Q: The target is a bacteriophage protein from Enterobacteriaceae: MGLDIYIETQPKNDLNNDASRKKVAYFRKFNALFGWMERNVGEVKNCELLELTMNDICALKAHLMHMNESNCEEYLPTCEGFFFGSQEYDEGYWHDVGELKKLVEELIKNHDFHNNRLTFCAWW
The starting minibinder is: MPKEPKLVAKLAAAANKRMEKKFKSDDFEPEDAATVVEDEIMKMLDKIEKEDLSEDEAIHVALVASDIILAQAENYLKRKEKQ

Modelled complex:
């Protein structure tokens, strides 16, 4: 068991059709992202969808572009939780940060936020 | 509590709202895109000048916000051309 994070997209005119839901990204025990969502987007409830706007993704990109190994605790701190994974800024953390950077760049350049809902969902 | 990412987000949000309206208008032509982007970049720079920022901070905010504005404009233009 542990923290699973799903980022998914779905056409806004087809939200009642599970087949139209597409996986955009998945993170295992990326607790720093969980914390970022709570601080900047809204309350994260277990297995409930949290909508992400273009403005949320832009804010996330801004945080990621300013952070480095010397200041990451200020920009993207790890957070505690039952089975949330390591609190260390280790190889796993930086791997997840790299994947997150790729995701936000792709979304800003190519995702149609007007016609498609983007969601964050955490399970733990 | 870093202030630069919050300012970037605020500037990008304002620019995105205005660009979306202009790109969606019935009288928008693809050749208008450069003018729209130039206007948004100038507005962003004017707002940064009024902020209490060091020169290095202002440069960083301007570069990141400009990158977002350009990427957003390209996204809107691609979708407009497919309509």
């Amino acid at each position: 068991m542990g923290l699973d994070i799903y980022i998914e997209t779905q056409p806004k005119n087809d939200l009642n059709n599970d087949a139209s839901r597409k996986k955009v990204a998945y993170f295992r025990k990326f607790n720093a992202l969980f914390g970022w969502m709570e601080r900047n987007v809204g309350e994260v409830k277990n297995c409930e969808l949290l909508e992400l706007t273009m403005n949320d993704i832009c804010a996330l990109k801004a945080h990621l572009m300013h952070m480095n190994e010397s200041n990451c605790e200020e920009y993207l701190p790890t957070c505690e939780g039952f089975f949330f994974g390591s609190q260390e800024y280790d190889e796993g953390y930086w791997h997840d940060v790299g994947e997150l950077k790729k995701l936000v760049e792709e979304l800003i350049k190519n995702h149609d936020f007007h016609n498609n809902r983007l969601t964050f969902c955490a399970w733990w | 509590m870093p202030k630069e990412p919050k300012l970037v987000a605020k500037l990008a949000a304002a620019a995105n709202k205005r660009m979306e309206k202009k790109f969606k208008s019935d009288d928008f032509e693809p050749e208008d895109a450069a003018t729209v982007v130039e206007d948004e970049i100038m507005k962003m720079l004017d707002k940064i000048e009024k902020e209490d920022l060091s020169e290095d901070e202002a440069i960083h905010v301007a570069l990141v916000a400009s990158d977002i504005i350009l990427a957003q404009a390209e996204n809107y233009l691609k979708r407009k051309e497919k309509q």
How does it sit?

A: All structures and binding outcomes here are computed, not measured. The binder's helices 1 and 3 lie against the target helix spanning M54 to H66. Helix 3 continues past target I108 and K109 to the loop around D112.

Q: Would E4P+H60E+A71G be a gain or a loss for binding?

A: A large predicted gain, making this the reference. P4, early in helix 1 where proline fits well, keeps the packing on target H66. In helix 3, E60 packs on H66, which H60 only grazed, while G71, like alanine, hardly reaches target I108 and K109. Binder K3 gains a salt bridge to target E74, and R79 loses its bridge to target D112. No single mutation can take the credit.

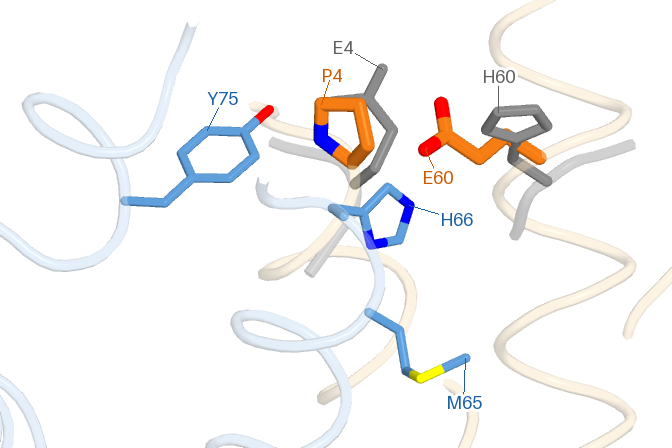
E4P and H60E near target M65, H66 and Y75, with old side chains gray, new ones orange and target residues blue. In every panel, a dashed line is a polar contact in that particular model; the text goes by what most predictions agree on, which may be fewer bonds.

Q: Estimate whether P4L+P5V+D67N improves, impairs or maintains binding.

A: It likely impairs it severely, leaving no reliable pose. In the reference, P4 rests on target H66, P5 nestles among target A62, H63, H66 and Y75, and D67 pairs with target K61. Losing the rigid rings or the charge could be responsible.

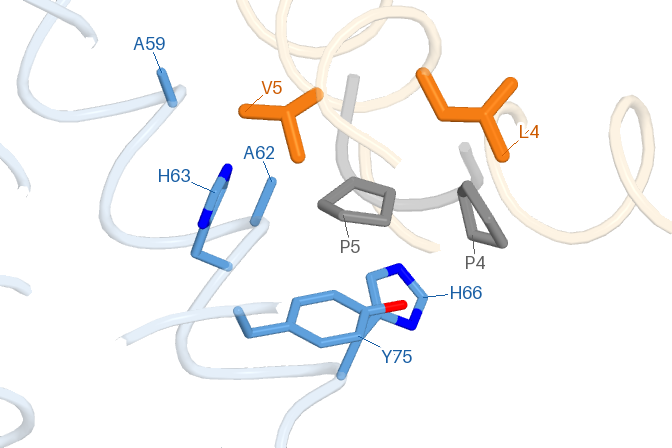
P4L and P5V beside target A62, H63, H66 and Y75.

Q: If the reference acquires V64M+K78N+R79S, which way does binding move?

A: Sharply downward, most likely, with no dependable placement. V64 packs on target M65 and H66, while K78 and R79 hydrogen-bond to target N110. Methionine may crowd the first site, or the shorter residues fall short of the second.

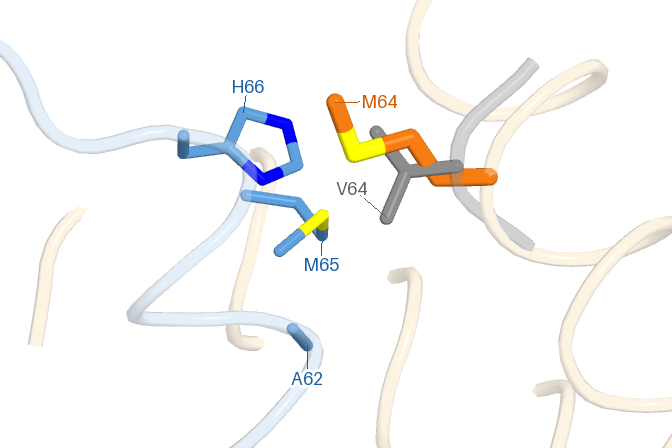
V64M beside target A62, M65 and H66.

Q: Explain what G71Q does to binding.

A: It is predicted to impair it greatly, and the pose becomes uncertain. G71 barely meets target I108 and K109, so the helix may pass too close here to admit glutamine.

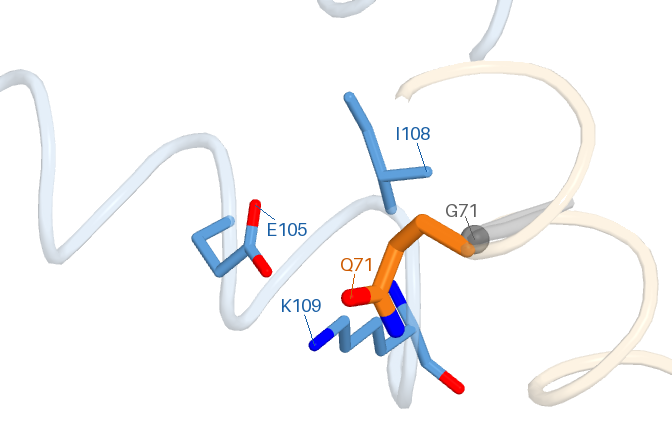
G71Q overlaid on the reference pose, near target E105, I108 and K109.

Q: Does P5Y+V61N+R79T favor binding or disfavor it?

A: The prediction strongly disfavors it and gives no clear arrangement. Tyrosine may overfill P5's niche, asparagine makes a position skimming target H66 polar, and threonine may lose R79's bond to the target N110 backbone.

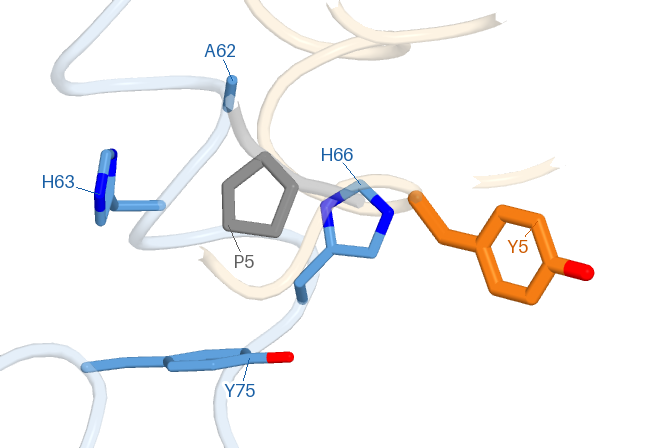
P5Y overlaid on the reference pose, near target A62, H63, H66 and Y75.

Q: Is A9R+K24E+E74D likely to gain or lose affinity?

A: Likely to lose a great deal, with no trustworthy pose. Small A9 packs on target A59, where arginine may not fit. K24E reverses the charge of target H114's hydrogen-bond partner, and E74D shortens the side chain resting on target K109.

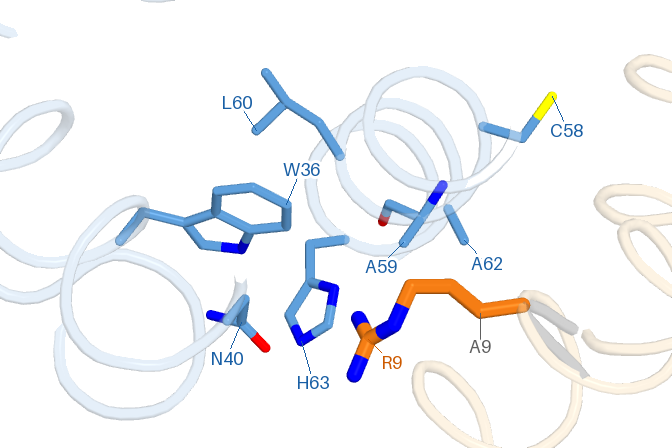
A9R overlaid on the reference pose, near target C58, A59, A62 and H63.

Q: Would A13L+I68V+E74I be a gain or a loss?

A: A large predicted loss, without a convincing complex. Valine trims I68, which packs on target C58, K61 and A62. Leucine adds bulk near target N55, and isoleucine removes an acid beside target K109. Any could matter.

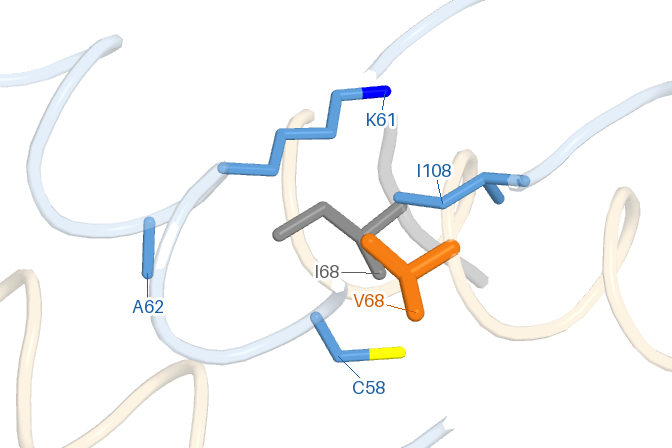
I68V beside target C58, K61, A62 and I108.

Q: What is the estimate for P5K+K24L+V64Y?

A: It likely impairs binding badly, and placement is unresolved. Leucine cannot keep K24's hydrogen bond to target H114, while lysine and tyrosine may crowd the patch around target H66 that compact P5 and V64 cover.

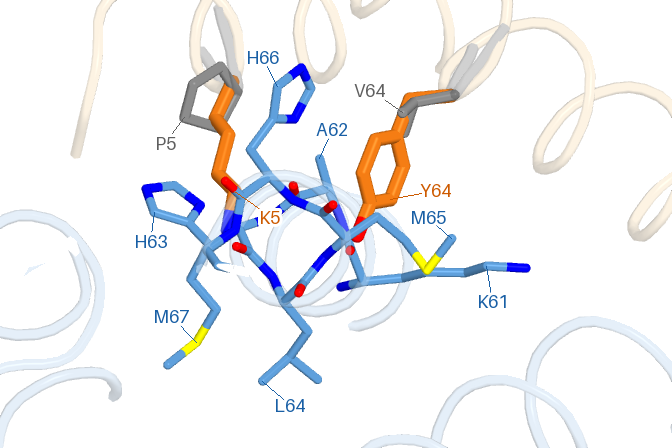
P5K and V64Y overlaid on the reference pose, near target A62, H63, M65 and H66.

Q: If the reference acquires D67E, where does binding go?

A: Far downward, most likely, with no secure pose. D67 forms a salt bridge with target K61 but also lies near the like charge of target E105. Glutamate keeps the charge and adds length; the contacts do not explain so large a drop.

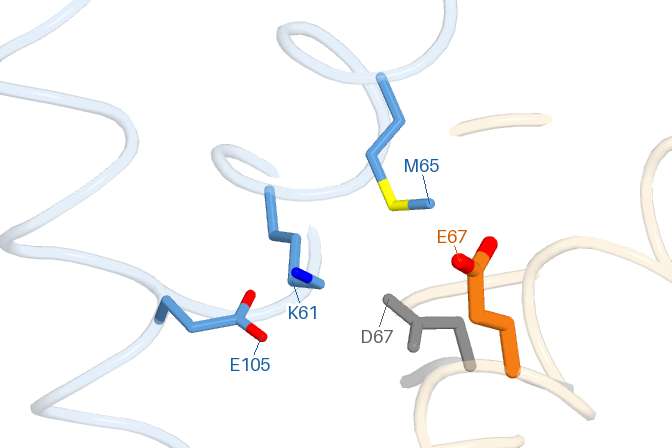
D67E beside target K61, M65 and E105.

Q: What does P5L+V64L+E74K do to binding?

A: It impairs predicted binding heavily, and the docking is doubtful. The leucines stay hydrophobic but reshape the packing near target M65 and H66, and the new lysine may repel target K109.

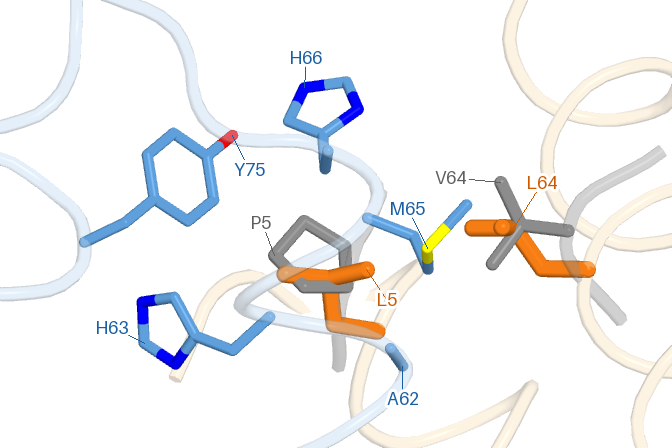
P5L and V64L beside target A62, H63, M65, H66 and Y75.

Q: Does P5Y+A13H+R79T favor binding?

A: It strongly disfavors it in the model. H13 gains a hydrogen bond to target N55, but Y5 keeps only target H63 and Y75, losing A62 and H66. T79 still packs on target D112 without bonding to the N110 backbone. These losses may outweigh the new bond.

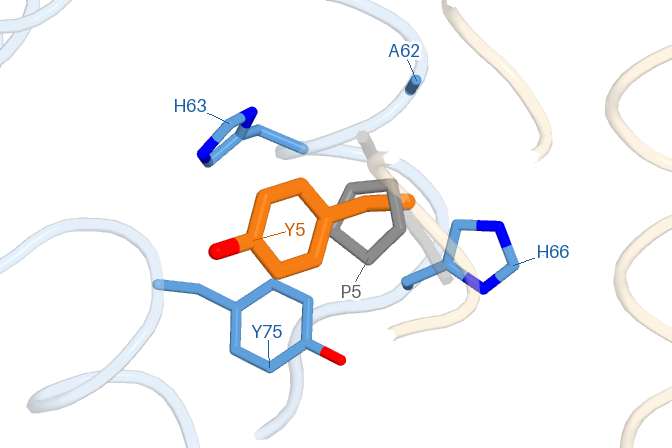
P5Y beside target A62, H63, H66 and Y75.

Q: Assess whether P5S+I68V+R79L gains or loses affinity.

A: It likely loses much of it, with no credible pose. Serine and valine offer less hydrophobic surface around target A62, and leucine's side chain cannot hydrogen-bond to target N110.

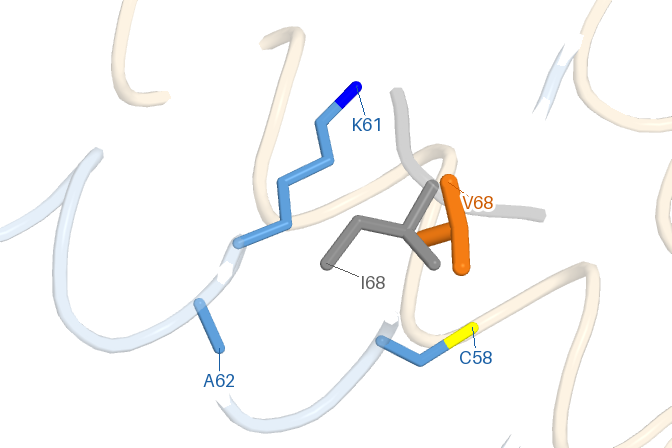
I68V beside target C58, K61 and A62.

Q: Is G71L a gain or a loss?

A: A large computed loss, with the pose left uncertain. Both polar glutamine and hydrophobic leucine fare badly in place of glycine, suggesting that size is the difficulty near target I108 and K109.

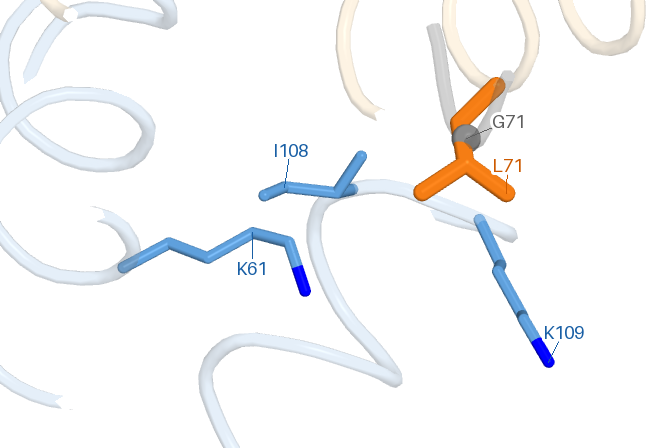
G71L near target K61, I108 and K109.

Q: Estimate the effect of E60W.

A: It likely impairs binding severely, yielding no reliable complex. E60 packs on target H66; tryptophan removes the charge and may be too bulky there.

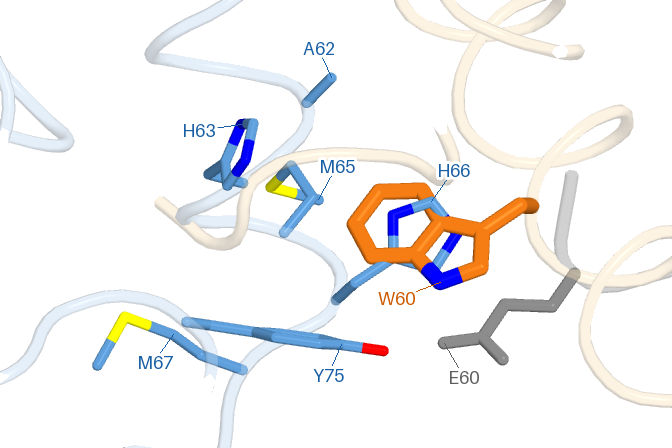
E60W overlaid on the reference pose, near target H63, M65, H66 and Y75.

Q: With R79N, which way would binding move?

A: Upward, most likely, and this mutant becomes the reference. Like arginine, N79 bonds to the target N110 backbone and packs on D112. E60 gains a hydrogen bond to target H66, while binder V8 and V64 lose their packing on it. A shorter side chain may make the same loop contacts with less flexibility to surrender.

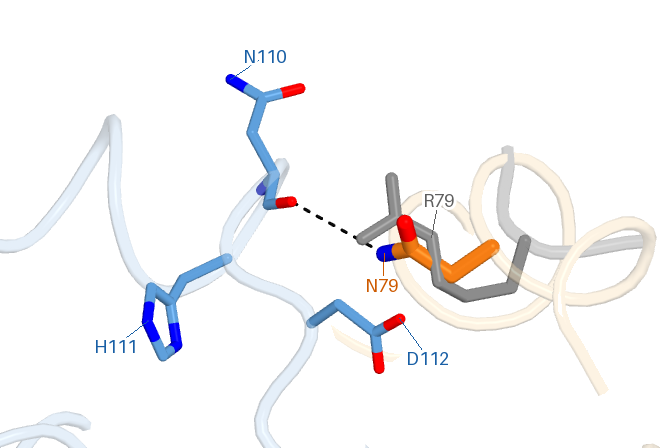
R79N beside target N110, H111 and D112.

Q: Explain what V8T+A13K+D67E does to binding.

A: It leaves predicted binding about unchanged, so the reference stays. T8 keeps valine's packing on target A62 and adds a hydrogen bond to H66. K13 packs on target N55, which alanine only brushed, and E67 retains the bridge to target K61, still near E105. Binder K24 loses its bond to target H114. D67E's cost evidently depends on the surrounding mutations.

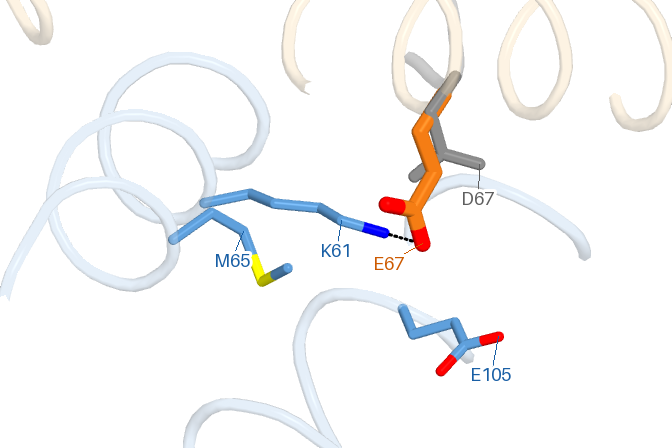
D67E beside target K61, M65 and E105.

Q: Does P5L+A13K+G71L favor binding or disfavor it?

A: It disfavors it in the prediction, and the binder shifts. L5 touches target H63, E74 and Y75 but loses A62 and H66, K13 finds no steady partner, and L71 packs on target C58 and K61. Binder K3 loses its salt bridge. Leucine at 71 may fit only by displacing the binder.

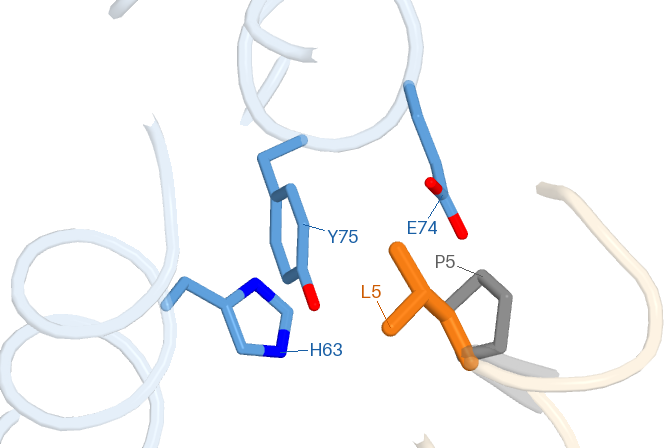
P5L near target H63, E74 and Y75, with the old binder overlaid on the new pose.

Q: Which design is best overall?

A: The one carrying E4P+H60E+A71G+R79N, with a confidently modelled interface and far better predicted binding than the start: MPKPPKLVAKLAAAANKRMEKKFKSDDFEPEDAATVVEDEIMKMLDKIEKEDLSEDEAIEVALVASDIILGQAENYLKNKEKQ

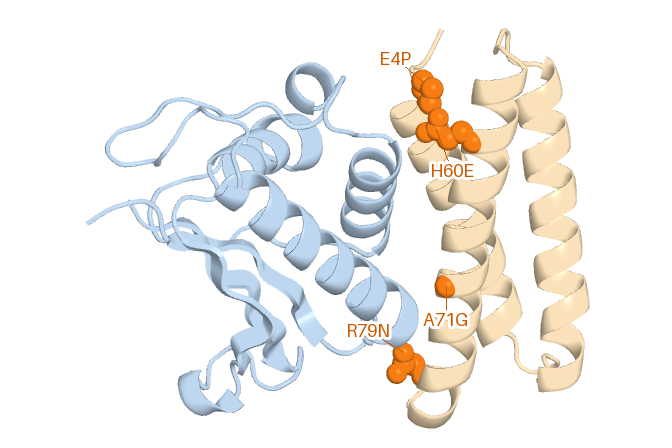
The final complex, with the target pale blue, the binder pale orange and side chains differing from the start as orange spheres.

Q: What does this target want from a binder?

A: The predictions favor compact, nonpolar side chains along the target's A59 to H66 stretch and nearby C58: binder P4, P5, V8, A9, V64 and I68. Every mutant replacing P5 fares worse, though none changes it alone.

Around that core they favor polar partners: K3 for target E74, N16 for N55, K24 for H114, E60 for H66 and D67 for K61. Late in helix 3, N75, K78 and N79 hydrogen-bond to the target's I108 to H111 segment, with asparagine preferred over arginine at 79.

The clearest things to avoid are large side chains at 71 and tryptophan at 60. Even a conservative change such as D67E can be costly, and an added hydrogen bond does not guarantee better predicted binding.